A binder at this site had to reconcile several kinds of chemistry: a strand offering backbone hydrogen bonds, helices mixing nonpolar and polar side chains, and loops bearing charged groups that are costly to strip of water. The target was a response regulatory domain-containing protein from Actinomycetes, and the binder was a 122-residue nanobody.

Target sequence: MTMDAPHVLVVEDEQDVSNLLSQHLRGLGCRVDVAATGEGGMERAFADPPDLAIVDILLPGIDGREVIRRLRADDRTSGCRIAVFSVLDPQDLTDLAADAMLAKPFRRAAVAQLVDSFARRPEED

Starting binder: EVQVVESGGGLVQPGGSLRLSCAASGFSFSIGNSYVGWYRQAPGNQHERVAIINTDGSTDYPDSVKGRFTISRDNAKNTGYLQMNSLKSEDTAVYYCATGRQIGTVFFKPYWGQGTQVTVSS

Predicted complex (target, then binder):
């Protein structure tokens, strides 16, 4: 079976939020993994590298900033695009080394745009 | 790649006005599908956003500058602007322009200019 679906990892500790985000992603045809902690997110990402990781900054334990740094530093996830899921200001993306920010609150259309922007293969343009 | 250059800073007396410009250039970069933000930093302080304009034209300002500062852009010139009126000594800072692609509530990583000094002093 060919891998037609984008693989998205969601790292978010608030269950209602992660469920809604996952619902939108699955509705767009994505394979979705969910982790409620930064540690769990990194374990999943290193074991099965996603195309896109959506990482909330405010996480219990290791915060999302540290998750992003570790994903960027490891060769296994070097191809992973990273979006910050937060209410942060766009200026914060520079220091986080993230590709994008998905602002809260979000709608299906914004989730669709993240998938479209980061799930496209280089030769598909 | 994408380059951002601020200009228009300088020395001005309290109550005066300045217009800052943020010229963006680069392959395929269009300020028309980008947010433009203006930020300032005085020595020893954190960056403070003083204006943002979204792709749909909506704007936001903190109370400290609301009514005195106006952000705008000219898509044909690929340039953002900050009109600063009724300047006060506390507006003295280095002003930075940041711009990046925006699609709805998805904000992409900004490109930053080098900053332009604004000094409000008698």
């Amino acid at each position: 079976m060919t891998m037609d679906a984008p693989h998205v990892l969601v790292v978010e500790d608030e269950q209602d939020v992660s469920n809604l985000l996952s619902q939108h992603l699955r509705g767009l045809g994505c394979r979705v993994d969910v982790a409620a902690t930064g540690e769990g997110g990194m374990e999943r990402a290193f074991a099965d590298p996603p195309d896109l990781a959506i990482v909330d900054i405010l996480l219990p334990g290791i915060d999302g900033r540290e998750v992003i740094r570790r994903l960027r530093a490891d060769d296994r996830t070097s191809g992973c695009r990273i979006a910050v899921f937060s209410v942060l200001d766009p200026q914060d993306l520079t220091d986080l080394a993230a590709d994008a920010m998905l602002a809260k609150p979000f709608r299906r259309a914004a989730v669709a745009q993240l998938v479209d922007s980061f799930a496209r293969r280089p030769e598909e343009d | 790649e994408v380059q951002v250059v601020e200009s228009g800073g300088g020395l001005v007396q309290p109550g005066g006005s300045l217009r800052l410009s943020c010229a963006a250039s680069g392959f395929s970069f269009s300020i028309g599908n980008s947010y433009v933000g203006w930020y300032r930093q005085a020595p020893g302080n954190q960056h403070e956003r003083v204006a943002i304009i979204n792709t749909d034209g909506s704007t936001d300002y903190p109370d400290s500058v609301k009514g005195r500062f106006t952000i705008s852009r000219d898509n044909a010139k690929n340039t953002g602007y900050l009109q600063m009126n009724s300047l006060k000594s506390e507006d003295t800072a280095v002003y930075y322009c940041a711009t990046g692609r925006q699609i709805g509530t998805v904000f992409f990583k900004p490109y930053w200019g080098q900053g332009t000094q604004v000094t409000v002093s008698s």

All structures and binding effects were computed, and none was measured. Residues were numbered sequentially along each chain, not by an antibody convention.

In the starting model, the binder's CDR3 formed backbone hydrogen bonds with target Met101 and Ala103 and lay against the helix spanning Ala110 to Phe118. From the binder's framework, Tyr39 and Trp112 hydrogen-bonded to target Asp89 and Thr94, respectively, and Arg49 formed a salt bridge with Asp89. Each step modified the baseline, the best design up to that point.

## Step 1: F107W

F107W in the binder's CDR3 greatly strengthened predicted binding and was carried forward. Trp107 kept the backbone hydrogen bond and packing with target Met101 but lacked the phenylalanine's contact with Pro90. Elsewhere, binder His47 and Lys109 gained contacts with target Gln91 and Asp99, respectively. The larger ring may have reseated the binder, since its own contacts did not explain the gain.

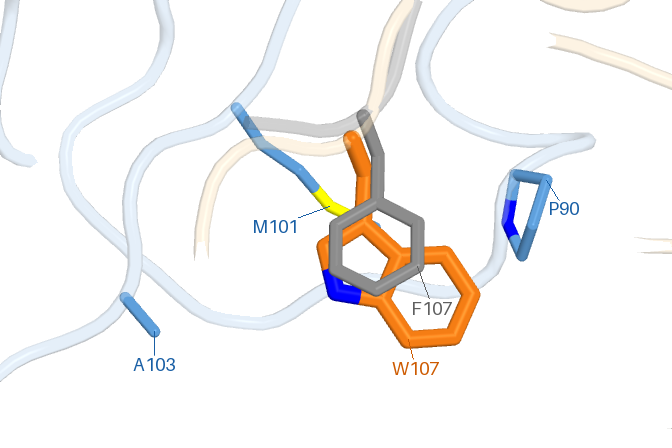
F107W near target Pro90, Met101 and Ala103, with the old side chain gray, the new one orange and target residues blue. The close-ups each come from a single predicted structure, whose polar contacts are dashed; the text counts only contacts that most of the models share.

## Step 2: T55Y, I103P, T105V, W107F

The binder was changed by T55Y, I103P, T105V and W107F, and a large predicted impairment followed, leaving the baseline unchanged. Val105 touched target Ala110 but lost the threonine's backbone bond to Ala103, while binder Pro103 only grazed target Gln113. Phe107 reversed the earlier substitution, and CDR2 position 55 made no stable contact in either form. The individual effects could not be separated.

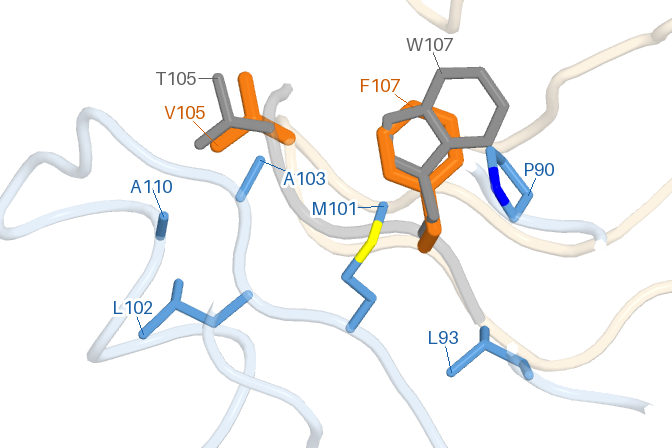
W107F and T105V with target Pro90, Met101, Ala103 and Ala110.

## Step 3: Y35F, I52L, I103V, F108V

The computed result for Y35F, I52L, I103V and F108V was a large loss of binding, and none was retained. Binder Phe108 had rested against target Gln113, Ser117 and Phe118, whereas valine made only glancing contacts. Leu52 lost the isoleucine's contact with target Pro90, while Phe35 and Val103 kept their partners. Poorer packing at binder positions 108 and 52 was a plausible cause.

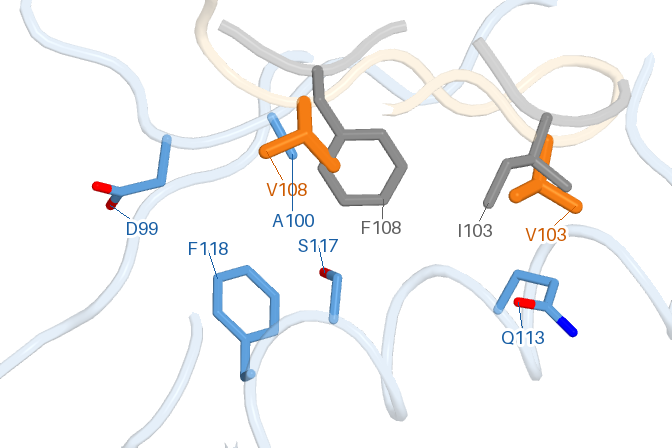
F108V and I103V with target Gln113, Ser117 and Phe118.

## Step 4: T105G, K109R

The expected effect of T105G and K109R was stronger binding, and both entered the baseline. Like lysine, binder Arg109 paired its backbone with target Asp99. It added a salt bridge to that residue, hydrogen bonds to the Ala97 and Ala98 backbone, and packing against Leu93, Thr94 and Ala98, although it approached the positively charged target Arg72. Gly105 preserved the backbone bond to target Ala103. The guanidinium group, with its several hydrogen-bond donors, probably suited this acidic loop, but neither substitution was tested alone.

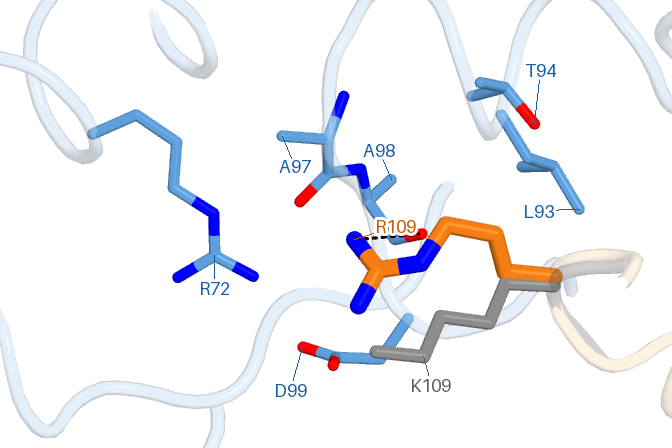
K109R with target Arg72, Leu93, Thr94, Ala97, Ala98 and Asp99.

## Step 5: F108L

With F108L, the binder was predicted to bind far less strongly, so Phe108 stayed. Leucine still reached target Phe118 but not Ser117. Binder Val106 also lost target Gln113, and Arg109 lost its hydrogen bond to target Ala98. The broad aromatic ring appeared both to cover the helix and to position neighboring CDR3 residues.

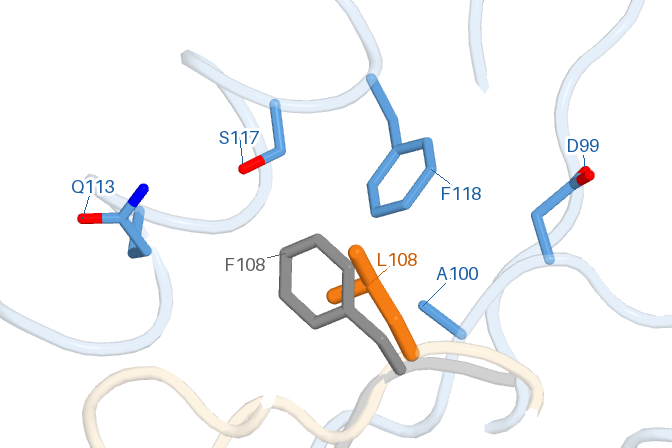
F108L with target Gln113, Ser117 and Phe118.

## Step 6: P110Y

P110Y in CDR3 sharply weakened modelled binding and was discarded. Binder Pro110 had lain against target Pro90, but the variant could not be placed reliably, leaving its contacts unknown. Tyrosine may have been too bulky, or the loop may have needed proline's backbone restraint.

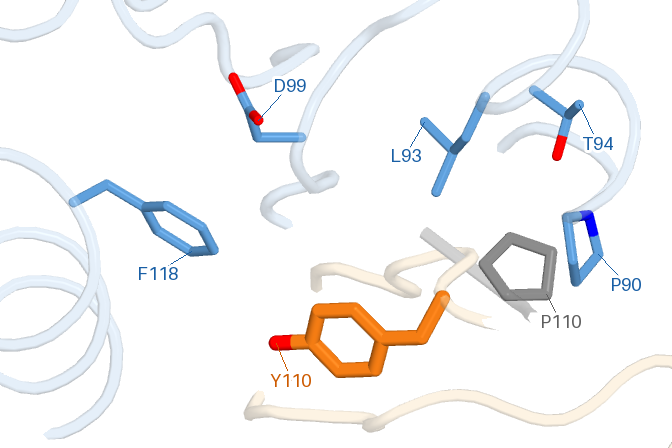
P110Y laid onto the earlier design's pose, with target Pro90, Leu93 and Thr94.

## Step 7: V106I, W107F

V106I and W107F were introduced together; predicted binding was severely impaired, and the baseline stood. Binder Ile106 kept target Ala110 and Leu114 but exchanged Gln113 for Leu102. Phe107 had the same partners as Trp107, which in this baseline touched both target Pro90 and Met101. Binder Arg109 and Pro110 lost packing against target Ala98 and Pro90, respectively. The result agreed with the earlier preference for tryptophan over phenylalanine, leaving the role of isoleucine unresolved.

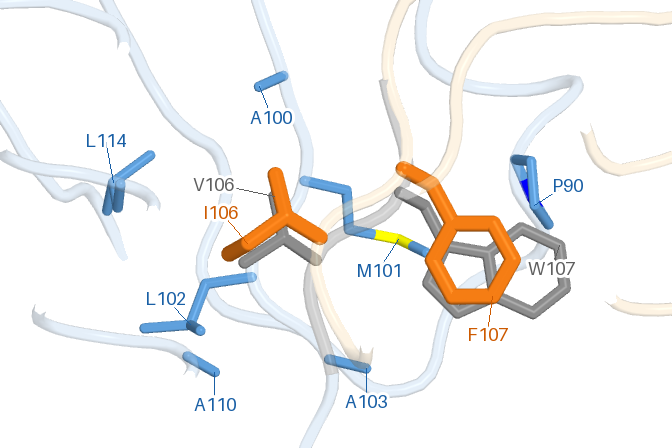
V106I and W107F with target Pro90, Met101, Leu102, Ala110 and Leu114.

## Step 8: Y35F, F108L, R109K, P110V

The prediction for Y35F, F108L, R109K and P110V was a large loss, and the set was dropped. No dependable model of the complex emerged. The substitutions altered two binder residues adjoining target Pro90 and removed the guanidinium group at target Asp99. They also included F108L, which had been damaging alone.

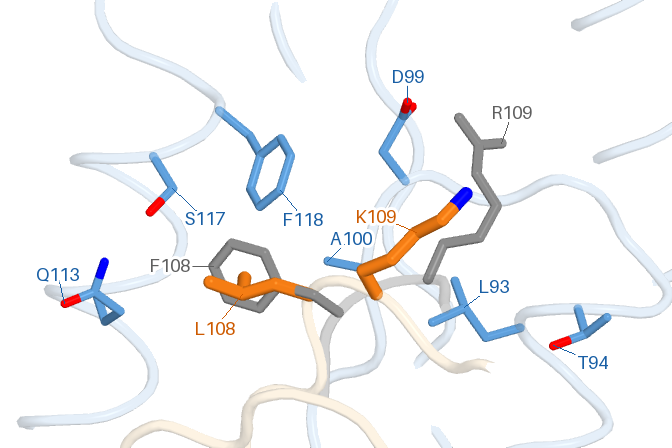
R109K and F108L with target Leu93, Asp99, Ser117 and Phe118.

## Step 9: V106N

The predicted effect of V106N was weaker binding, so valine was kept. Asparagine remained against target Ala110 and Leu114 and hydrogen-bonded to the Ala110 backbone, but lost Gln113. Binder Gly104 gained a backbone bond to target Ala110 as Gly105 lost its bond to Ala103. The new hydrogen bonds apparently did not repay the disturbed strand pairing and the cost of placing an amide on a nonpolar patch.

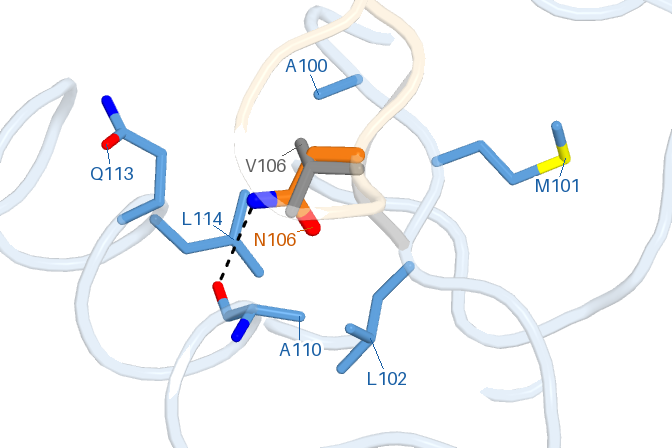
V106N with target Leu102, Ala110, Gln113 and Leu114.

## Step 10: G105Y

Carrying G105Y, the binder was expected to bind much less strongly, and glycine remained. Tyrosine lay against target Arg107 and Ala110, but the backbone bond to Ala103 disappeared, as did the contact between binder Pro110 and target Pro90. Accommodating the ring may have shifted CDR3, at a cost that the added packing did not offset.

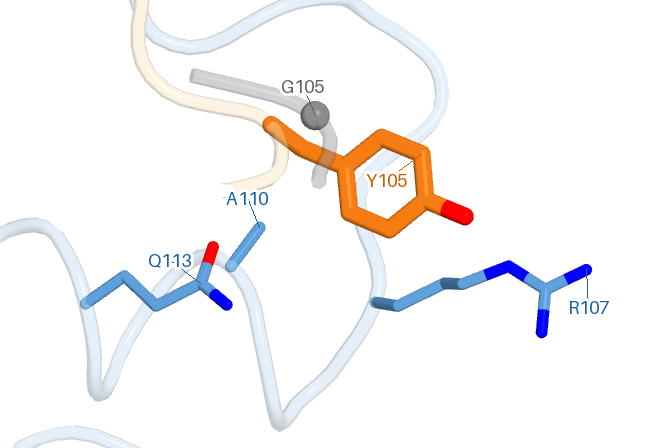
G105Y with target Arg107, Ala110 and Gln113.

## Step 11: G32S, I52M, T55S, W107T

Together, G32S, I52M, T55S and W107T strengthened predicted binding and defined a new baseline. Binder Thr107 kept the backbone bond and packing with target Met101 while giving up Pro90, which CDR2 Met52 touched as isoleucine had. Ser32 in CDR1 and Ser55 in CDR2, like their predecessors, made no persistent target contact. The contacts did not account for the gain, but in this setting position 107 did not require an aromatic ring.

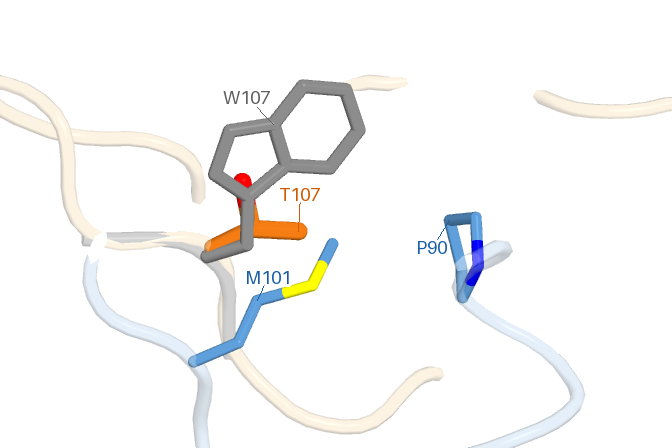
W107T with target Pro90 and Met101.

## Step 12: T107V

The binder was changed by T107V, which impaired computed binding and was not adopted. Valine resembles threonine in shape and made the same backbone bond and packing with target Met101. The comparison suggested a benefit from the hydroxyl group, perhaps through solvation or loop conformation, although no target contact revealed one.

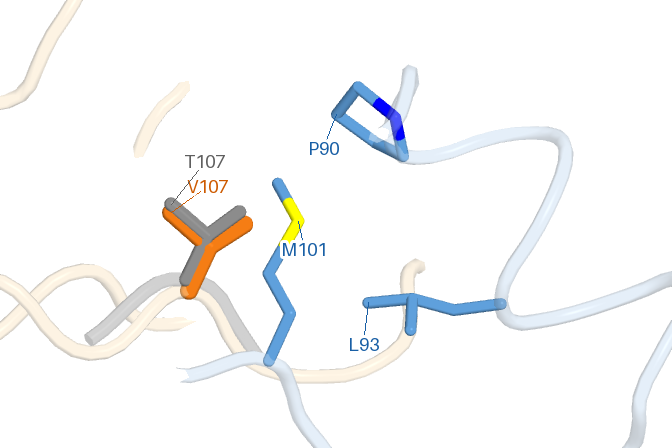
T107V with target Pro90, Leu93 and Met101.

## Step 13: I103Y, G105V, T107I, R109H

For I103Y, G105V, T107I and R109H, the modelled outcome was a large loss, and the baseline was retained. Binder Tyr103 still touched target Gln113. Val105 and Ile107 kept their backbone bonds and added packing, the former with target Ala103 and Phe106, the latter with Leu88, Pro90 and Leu93. Binder His109, however, retained only the backbone bond to target Asp99. Shorter than arginine and mostly neutral, it may have forfeited more than the extra nonpolar contacts supplied.

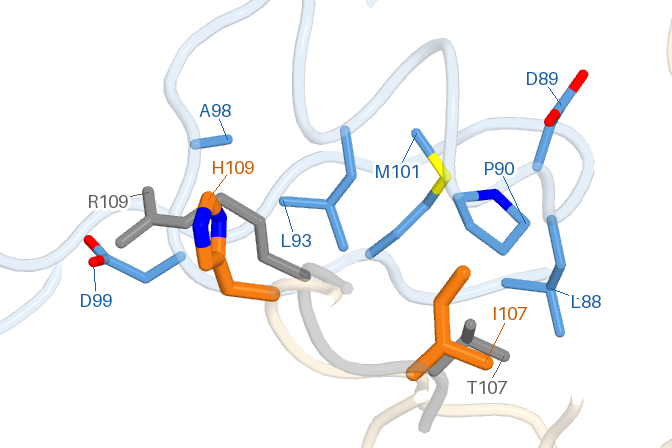
R109H and T107I with target Leu88, Pro90, Leu93, Asp99 and Met101.

## Step 14: Y35A, T107L, F108L, R109K

The expected effect of Y35A, T107L, F108L and R109K was far weaker binding, and none was carried forward. The variant's placement was too uncertain to assign contacts. Removing the rings that had met target Pro90 and Phe118, along with the arginine at target Asp99, could have loosened several parts of the interface at once.

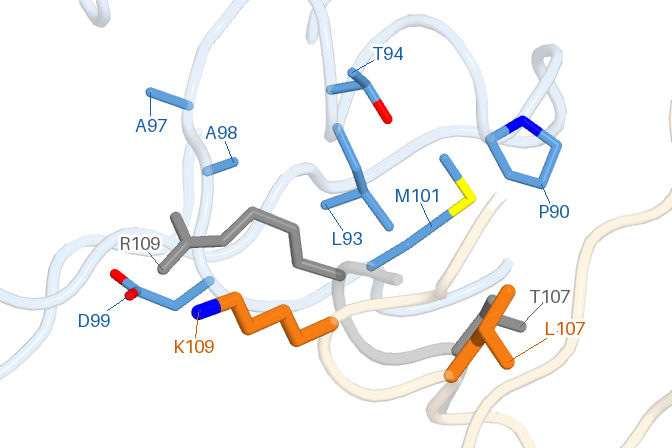
R109K and T107L with target Leu93, Ala97, Ala98, Asp99 and Met101.

## Step 15: T107R, R109Y

With T107R and R109Y, the binder was predicted to bind far less strongly, and the pair was rejected. Binder Arg107 kept its hold on target Met101, touched Pro90 and hydrogen-bonded to the Leu88 backbone. Tyr109 preserved the backbone bond to target Asp99 and much of the packing, but lost the salt bridge and the bonds to Ala97 and Ala98. This again suggested that the target loop favored arginine, although a penalty from binder Arg107 could not be excluded.

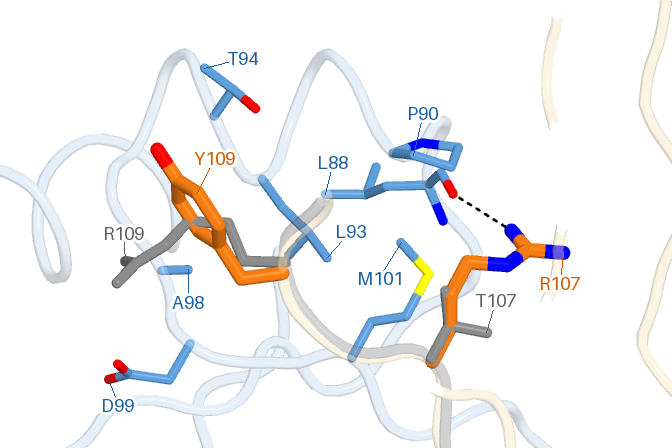
R109Y and T107R with target Leu88, Pro90, Leu93, Asp99 and Met101.

## Resulting design and site preferences

The best design arose in step 11 and was predicted to bind far more strongly than the start, from which it differed by G32S, I52M, T55S, T105G, F107T and K109R.

Final binder: EVQVVESGGGLVQPGGSLRLSCAASGFSFSISNSYVGWYRQAPGNQHERVAMINSDGSTDYPDSVKGRFTISRDNAKNTGYLQMNSLKSEDTAVYYCATGRQIGGVTFRPYWGQGTQVTVSS

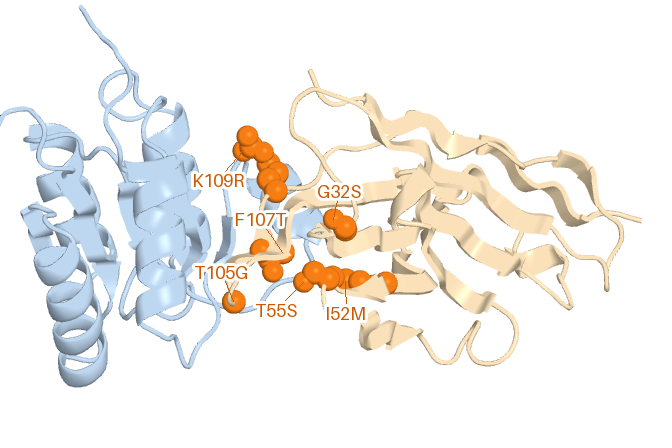
The final complex, with the target pale blue, the binder pale orange and side chains differing from the start as orange spheres.

The predictions favored a CDR3 whose backbone at positions 105, 107 and 109 paired with target Ala103, Met101 and Asp99. Its preferred residues were a small one at 105, nonpolar valine at 106 against target Ala110 and Leu114, aromatic phenylalanine at 108 against Ser117 and Phe118, arginine at 109 for the acidic loop, and proline at 110. At 107, tryptophan surpassed phenylalanine and, in a later background, threonine surpassed valine, so no simple size rule applied. Outside CDR3, binder Tyr35 and Met52 covered target Pro90, while Tyr39, Arg49 and Trp112 supplied polar contacts and were never varied.

The predictions disfavored tyrosine at binder positions 105 and 110, a polar amide at 106 and smaller aliphatic residues at 108. Replacing Arg109 also fared badly every time, although it was tested only alongside other substitutions.